The binder covers a run of strand along the surface of its target, a bacterial DUF4868 domain-containing protein, together with the loops beside it. This patch offers backbone groups free to form hydrogen bonds, flanked by a mix of hydrophobic and charged side chains.

Target sequence: MSEMFYVTLRYRIKIFKSMSEVELYLIQDGDNCTIYTLQFLRDTENEFEKFISKFKESAEYSEDYIRIAAFISRIARTGASERYFRQEGKMNDSVVALPVISSKLRLYCLRLSDKILILGNGGVKSTRTYDEDPTLKGYVMTLQKFENLLRQGIEDGSVTLTETTIGTDNIFEL

Starting minibinder, 79 residues: MPEYEILAYYRRGNRLYADTDHAVLIFFQRDPEEPITVYVFPKEEYLGYSDEEIEEIARRIIEENPEEIRRRYIEEMRR

At the start, the binder's fourth strand pairs with the target backbone from R10 to F16, while its helix lies over target Y11, I13 and I15. Every structure and change in binding described here comes from a computer prediction, and none is measured. Each variant is built on the current lead, the best design so far, and compared with it. Mutations are always in the binder.

What does R12L/E55V/I62F do to the starting design?

It ranks worse, and the binder can no longer be placed reliably on the target. In the starting helix, E55 rests against target I13, and I62 against Y11 and I13, while binder R12, on the first strand, has no consistent partner. Extra hydrophobic surface is evidently not enough, though no single mutation can be blamed.

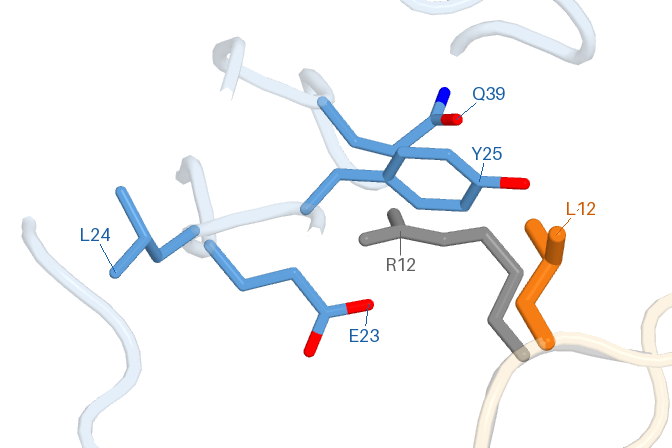
R12L, overlaid on the starting pose near target E23, Y25 and Q39, with the old side chain gray, the new one orange and target residues blue. Throughout, dashed lines are the polar contacts of just the one model drawn; a bond that most other predictions lack is treated as absent in the text.

How does R12Y/V40F fare?

The modelled interface deteriorates, leaving the binder's position uncertain. Binder V40 belongs to the paired strand, where its backbone bonds to target K14 and F16 and its side chain meets I15. Valine favors strand geometry, and a phenyl ring may crowd this spot, but the tyrosine at position 12 could also contribute.

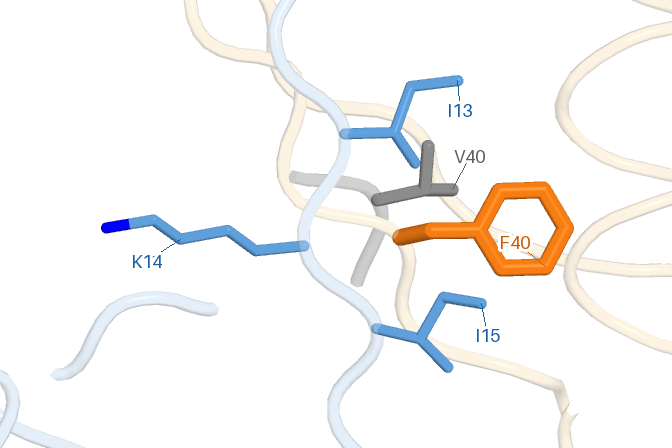
V40F beside target I13, K14 and I15.

What comes of Y17F/V24L?

This variant ranks better and becomes the current lead. On the second strand, Y17 has no lasting contact, whereas F17 lies against the target loop at D43 and T44. Position 24, on the third strand, only grazes target R42 with either side chain. Elsewhere, binder R12 gains a salt bridge to target E49 and I54 reaches target K17, while some packing on target I13 and I15 drops away. Shedding the hydroxyl may let the ring settle against the loop, although this pair cannot separate the two mutations.

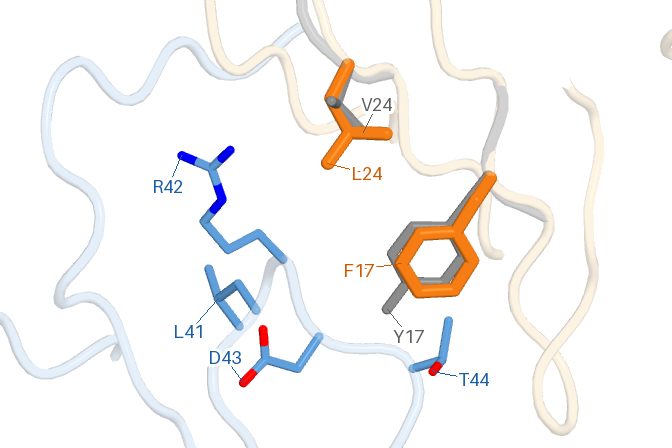
Y17F/V24L near target L41, R42, D43 and T44, with the old binder overlaid on the new pose.

Where does Y39F/R59F/R70A stand against the current lead?

It ranks far worse, with no dependable arrangement of the two chains. In the lead, Y39 on the paired strand sits among target K14, F16, L41 and I171. From the helix, R59 hydrogen-bonds to target Y11 and leans on Y11 and I13, and R70 touches target V7. All three mutations strip away polar groups, which may matter on a partly exposed surface.

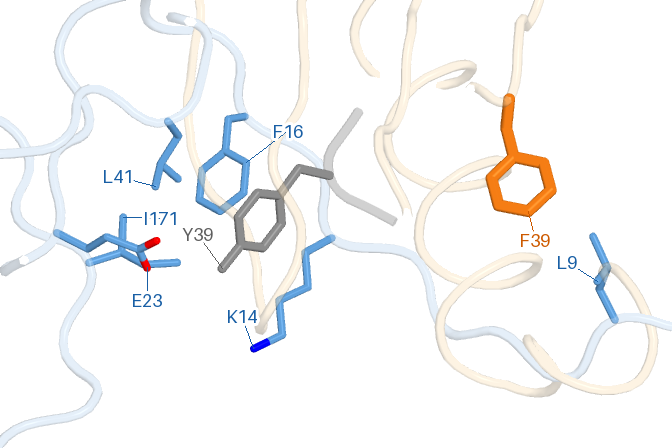
Y39F, overlaid on the lead's pose among target K14, F16, L41 and I171.

What happens with I36E/V38Q/V40Q, all on the fourth strand?

These mutations are predicted to destabilize the complex severely, and no clear binding mode remains. The original residues form a ladder of backbone hydrogen bonds to target R10, R12, K14 and F16, and their side chains cover target Y11, I13 and I15. Glutamate and glutamine have the same backbone groups, so the likely loss is the branched, hydrophobic side chains that support the strand and shield its bonds from water.

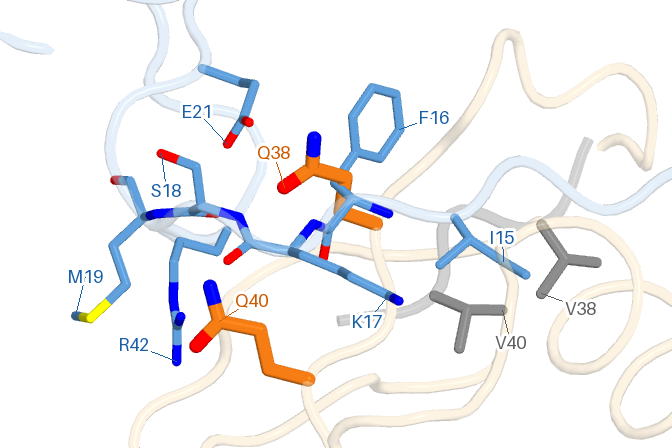
V38Q and V40Q, overlaid on the lead's pose near target I15, F16 and K17.

How does the helix respond to E55D/R59E?

The ranking is essentially unchanged, and the lead is kept. D55 and E59 only brush target I13, where their predecessors pack against it, and binder positions 59 and 63 both lose their hydrogen bonds to target Y11. Meanwhile binder F27, I36 and V38 pick up target Y11, L9 and I13, respectively, which may compensate. Arginine at 59 therefore appears replaceable.

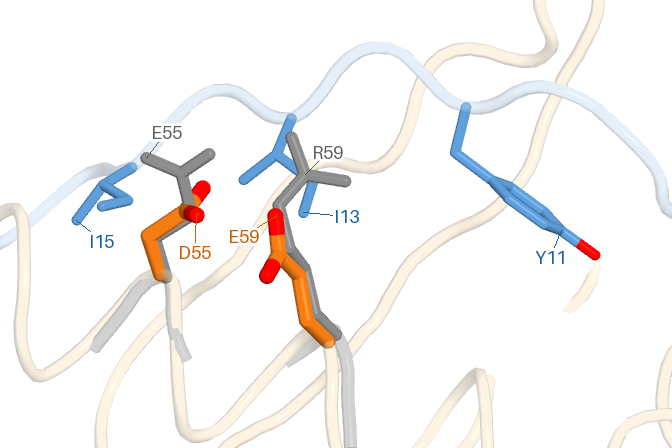
E55D/R59E facing target Y11, I13 and I15.

And L24Y/R59Y/I62M?

The modelled interface deteriorates sharply, and the binder has no well-defined placement. In the lead, L24 hardly reaches target R42, while R59 and I62 both rest on target Y11. A rigid ring at 59 may fit poorly beside that tyrosine, but the larger residue at 24 and the flexible methionine at 62 are also candidates.

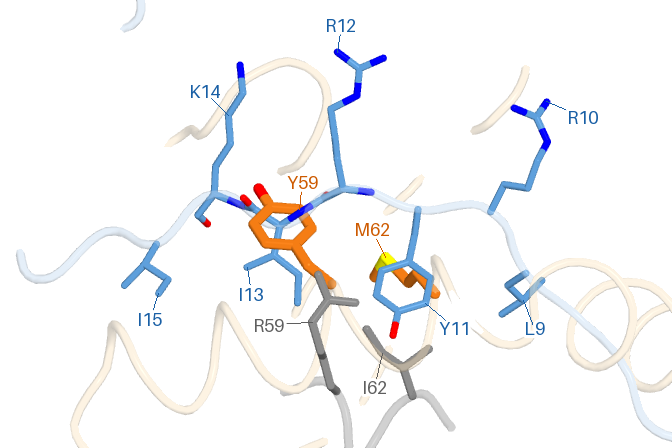
R59Y and I62M, overlaid on the lead's pose along target L9 to I15.

What is the effect of E33G/I36F/E55D?

The modelled interface improves, and all three mutations pass into the current lead. F36 preserves the backbone bonds to target R10 and R12 and extends the packing from target Y11 to L9, a plausible benefit of its broad ring. In the preceding loop, G33 retains the backbone bond to target R10, while the shorter D55 only skims target I13 and I15. Binder R15 trades its salt bridge with target E23 for a bond to the backbone of D43, and binder I62 and P66 gain contact with target I13 and L9. The credit belongs to the combination.

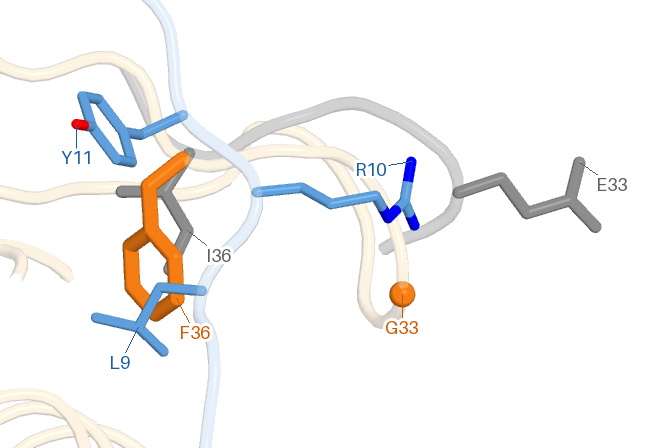
E33G and I36F next to target L9, R10 and Y11.

What if F17Y puts the original tyrosine back?

The variant ranks far worse. F17 sits against target D43 and T44, but Y17 makes only glancing contact with L41 and D43. Nearby, binder R15 gives up its bonds to the backbone of target L41 and D43 and returns to E23. This single mutation shows that phenylalanine matters in the current lead, probably because the loop leaves no comfortable place for a hydroxyl.

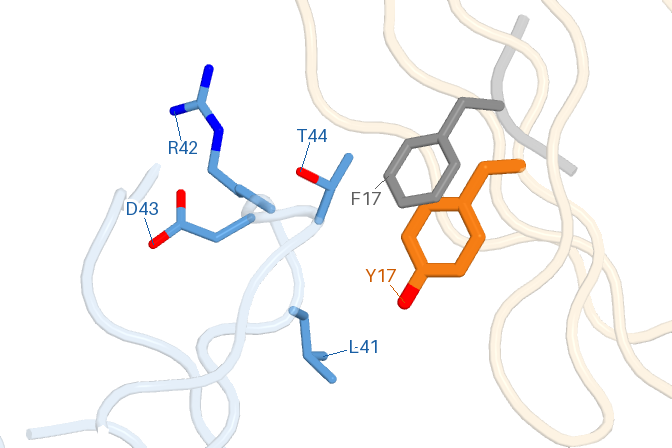
F17Y at target L41, R42, D43 and T44.

What does F28K bring to the third strand?

It is predicted to stabilize the complex and is carried forward in the current lead. F28 has no persistent target contact, whereas K28 forms a salt bridge with target E23. Binder T37 also comes to rest on target K14. The lysine seems to supply a partner for the acidic side chain that binder R15 has left.

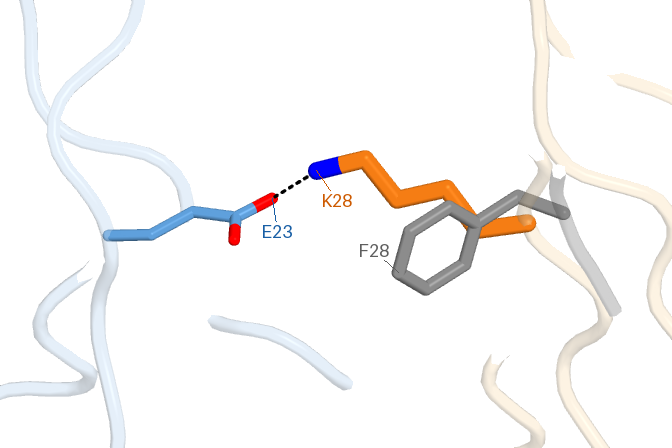
F28K and target E23.

How does Y39A/F41E compare?

It ranks far below the lead, and the prediction offers no trustworthy placement. The two original rings on the fourth strand share target F16 and L41, with Y39 also reaching K14 and I171 and F41 reaching R42. Alanine removes most of one side chain and glutamate brings charge to a largely hydrophobic patch, so the pair probably dismantles an anchor.

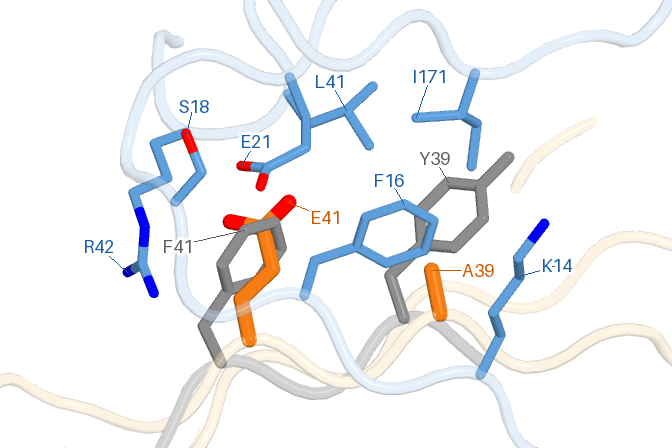
Y39A/F41E with target K14, F16, L41, R42 and I171.

What about R12Q on its own?

The modelled interface deteriorates. Glutamine touches target T44 just as the lead's arginine does, and the only contact lost is between binder R70 and target L9. The contacts do not readily explain the result, though a positive charge may suit the neighborhood of target E45 and E49.

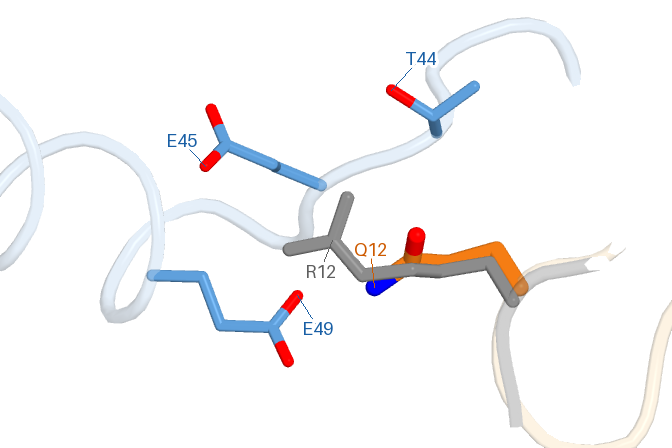
R12Q near target T44, E45 and E49.

What follows from I26Y/D55Y/R59F?

The set is predicted to destabilize the complex greatly, and the binding geometry becomes unclear. In the lead, I26 on the third strand lies against target R42, D55 is at the fringe of target I13 and I15, and R59 engages target Y11 and I13. Three new rings may be more bulk than these sites can hold.

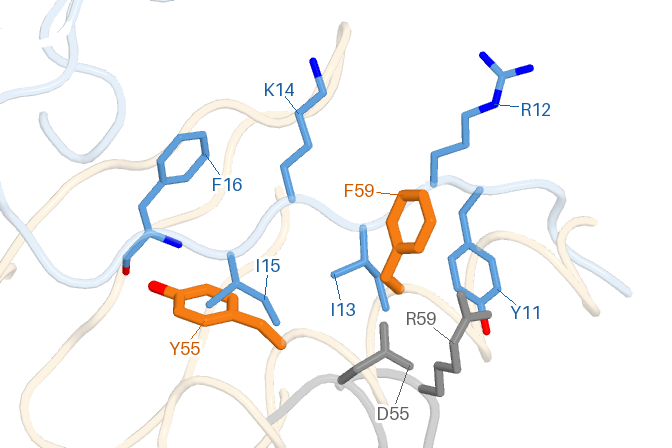
D55Y and R59F, overlaid on the lead's pose along target Y11 to F16.

How does R15E, on the second strand, turn out?

It ranks far worse. R15 lies against target Q39 and hydrogen-bonds to it, as well as to the backbone of L41, D43 and T44. E15 holds no stable contact, and binder I26 also loses target R42. Arginine can donate hydrogen bonds to several backbone carbonyls at once, whereas glutamate cannot and is probably repelled by this acidic loop.

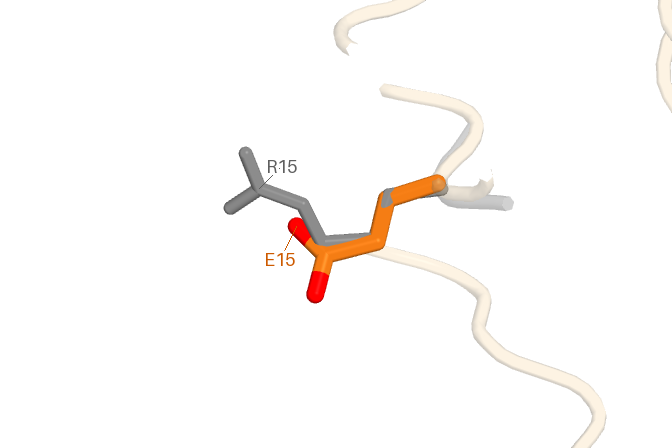
R15E, with the old binder overlaid on the new pose and no target residue near enough to draw.

What does P42Q/L47E/I62W change?

The modelled interface deteriorates badly, with no convincing fit between the chains. Each original residue makes a nonpolar contact: P42 on the fourth strand with target I15, L47 in the following loop with K17, and I62 in the helix with Y11 and I13. Polar replacements may weaken the first two, and tryptophan may overfill the third.

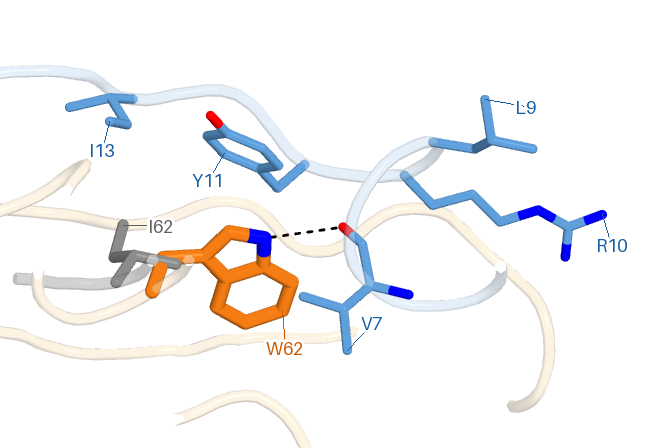
I62W near target L9, Y11 and I13.

Where does P35A/L47G/P66D land?

It ranks worse. In the loops, A35 still touches target R10, but G47 has no side chain to lay on K17. In the helix, D66 exchanges proline's packing on target V7 and L9 for contact and a hydrogen bond with Y11. Binder R59 loses its own bond to Y11, G33 loses its bond to target R10, and binder R70 comes close to the like charge of R10. The new contacts apparently do not cover these costs.

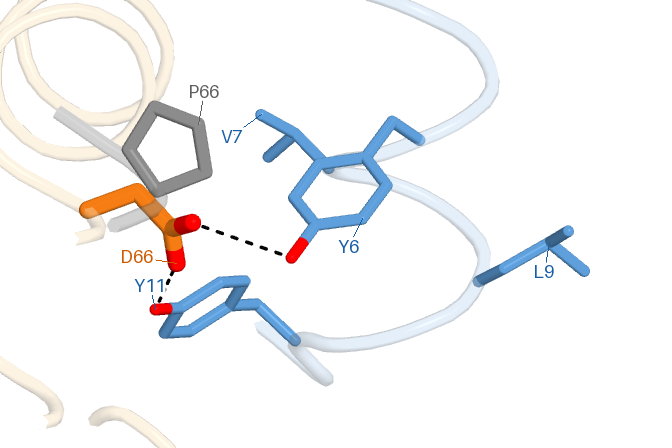
P66D with target Y6, V7, L9 and Y11.

What is the result of V40W?

It is predicted to destabilize the complex, so valine stays. W40 maintains the backbone bonds to target K14 and F16 and the contact with I15, and binder V38 even gains target I13. The contacts alone do not account for the decline, which may reflect the strain of fitting a large ring beside the paired strands.

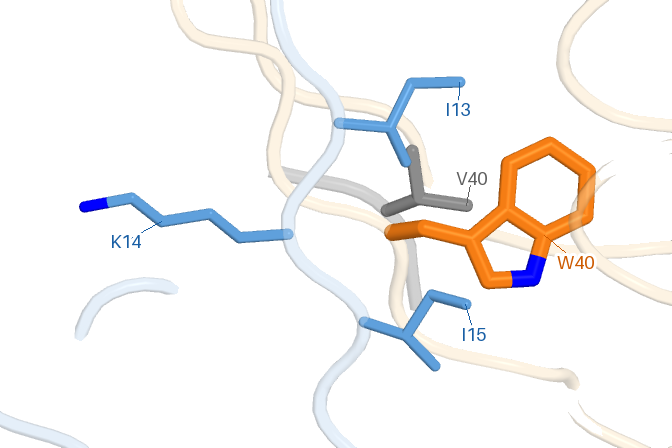
V40W against target I13, K14 and I15.

The best design overall carries Y17F/V24L/F28K/E33G/I36F/E55D. It ranks far better than the starting design, and its interface is predicted with confidence.

Final sequence: MPEYEILAYYRRGNRLFADTDHALLIFKQRDPGEPFTVYVFPKEEYLGYSDEEIDEIARRIIEENPEEIRRRYIEEMRR

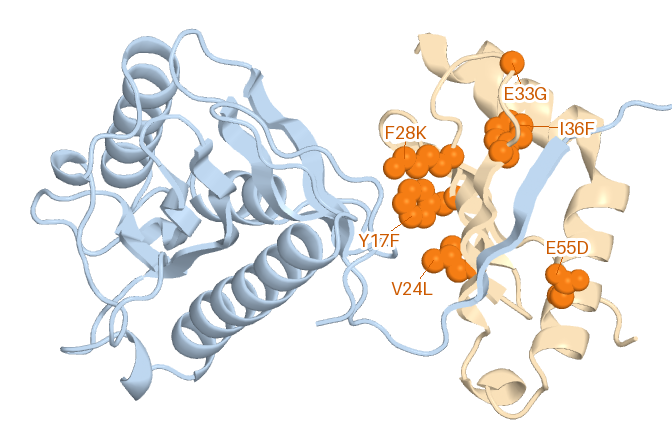
The whole final complex, with the target pale blue, the binder pale orange and the side chains that differ from the start as orange spheres.

What does this target want from a binder?

The predictions favor a strand that pairs with the backbone of target R10 to F16 through binder positions 36, 38 and 40, each with a hydrophobic side chain. Phenylalanine fits at 36, over target L9 and Y11, while compact valine is preferred at 40. On the strand's other face, the rings of Y39 and F41 cover target F16 and L41. The helix adds packing along target V7 to I15, including that from I62 and P66.

Single mutations give the clearest guidance around the target's acidic residues. The favored binder has phenylalanine at 17 against target D43 and T44, arginine at 15 to bond with that loop's backbone, arginine at 12 nearby, and lysine at 28 to pair with target E23.

The predictions argue against a hydroxyl on the ring at 17, a negative charge at 15, a large ring at 40 and polar replacements for the paired strand's hydrophobic residues. Positions 55 and 59 tolerate acidic side chains, but every variant with an aromatic residue at 55, 59 or 62 ranks lower. Those rings always arrive with other mutations, so the case for avoiding them is suggestive only.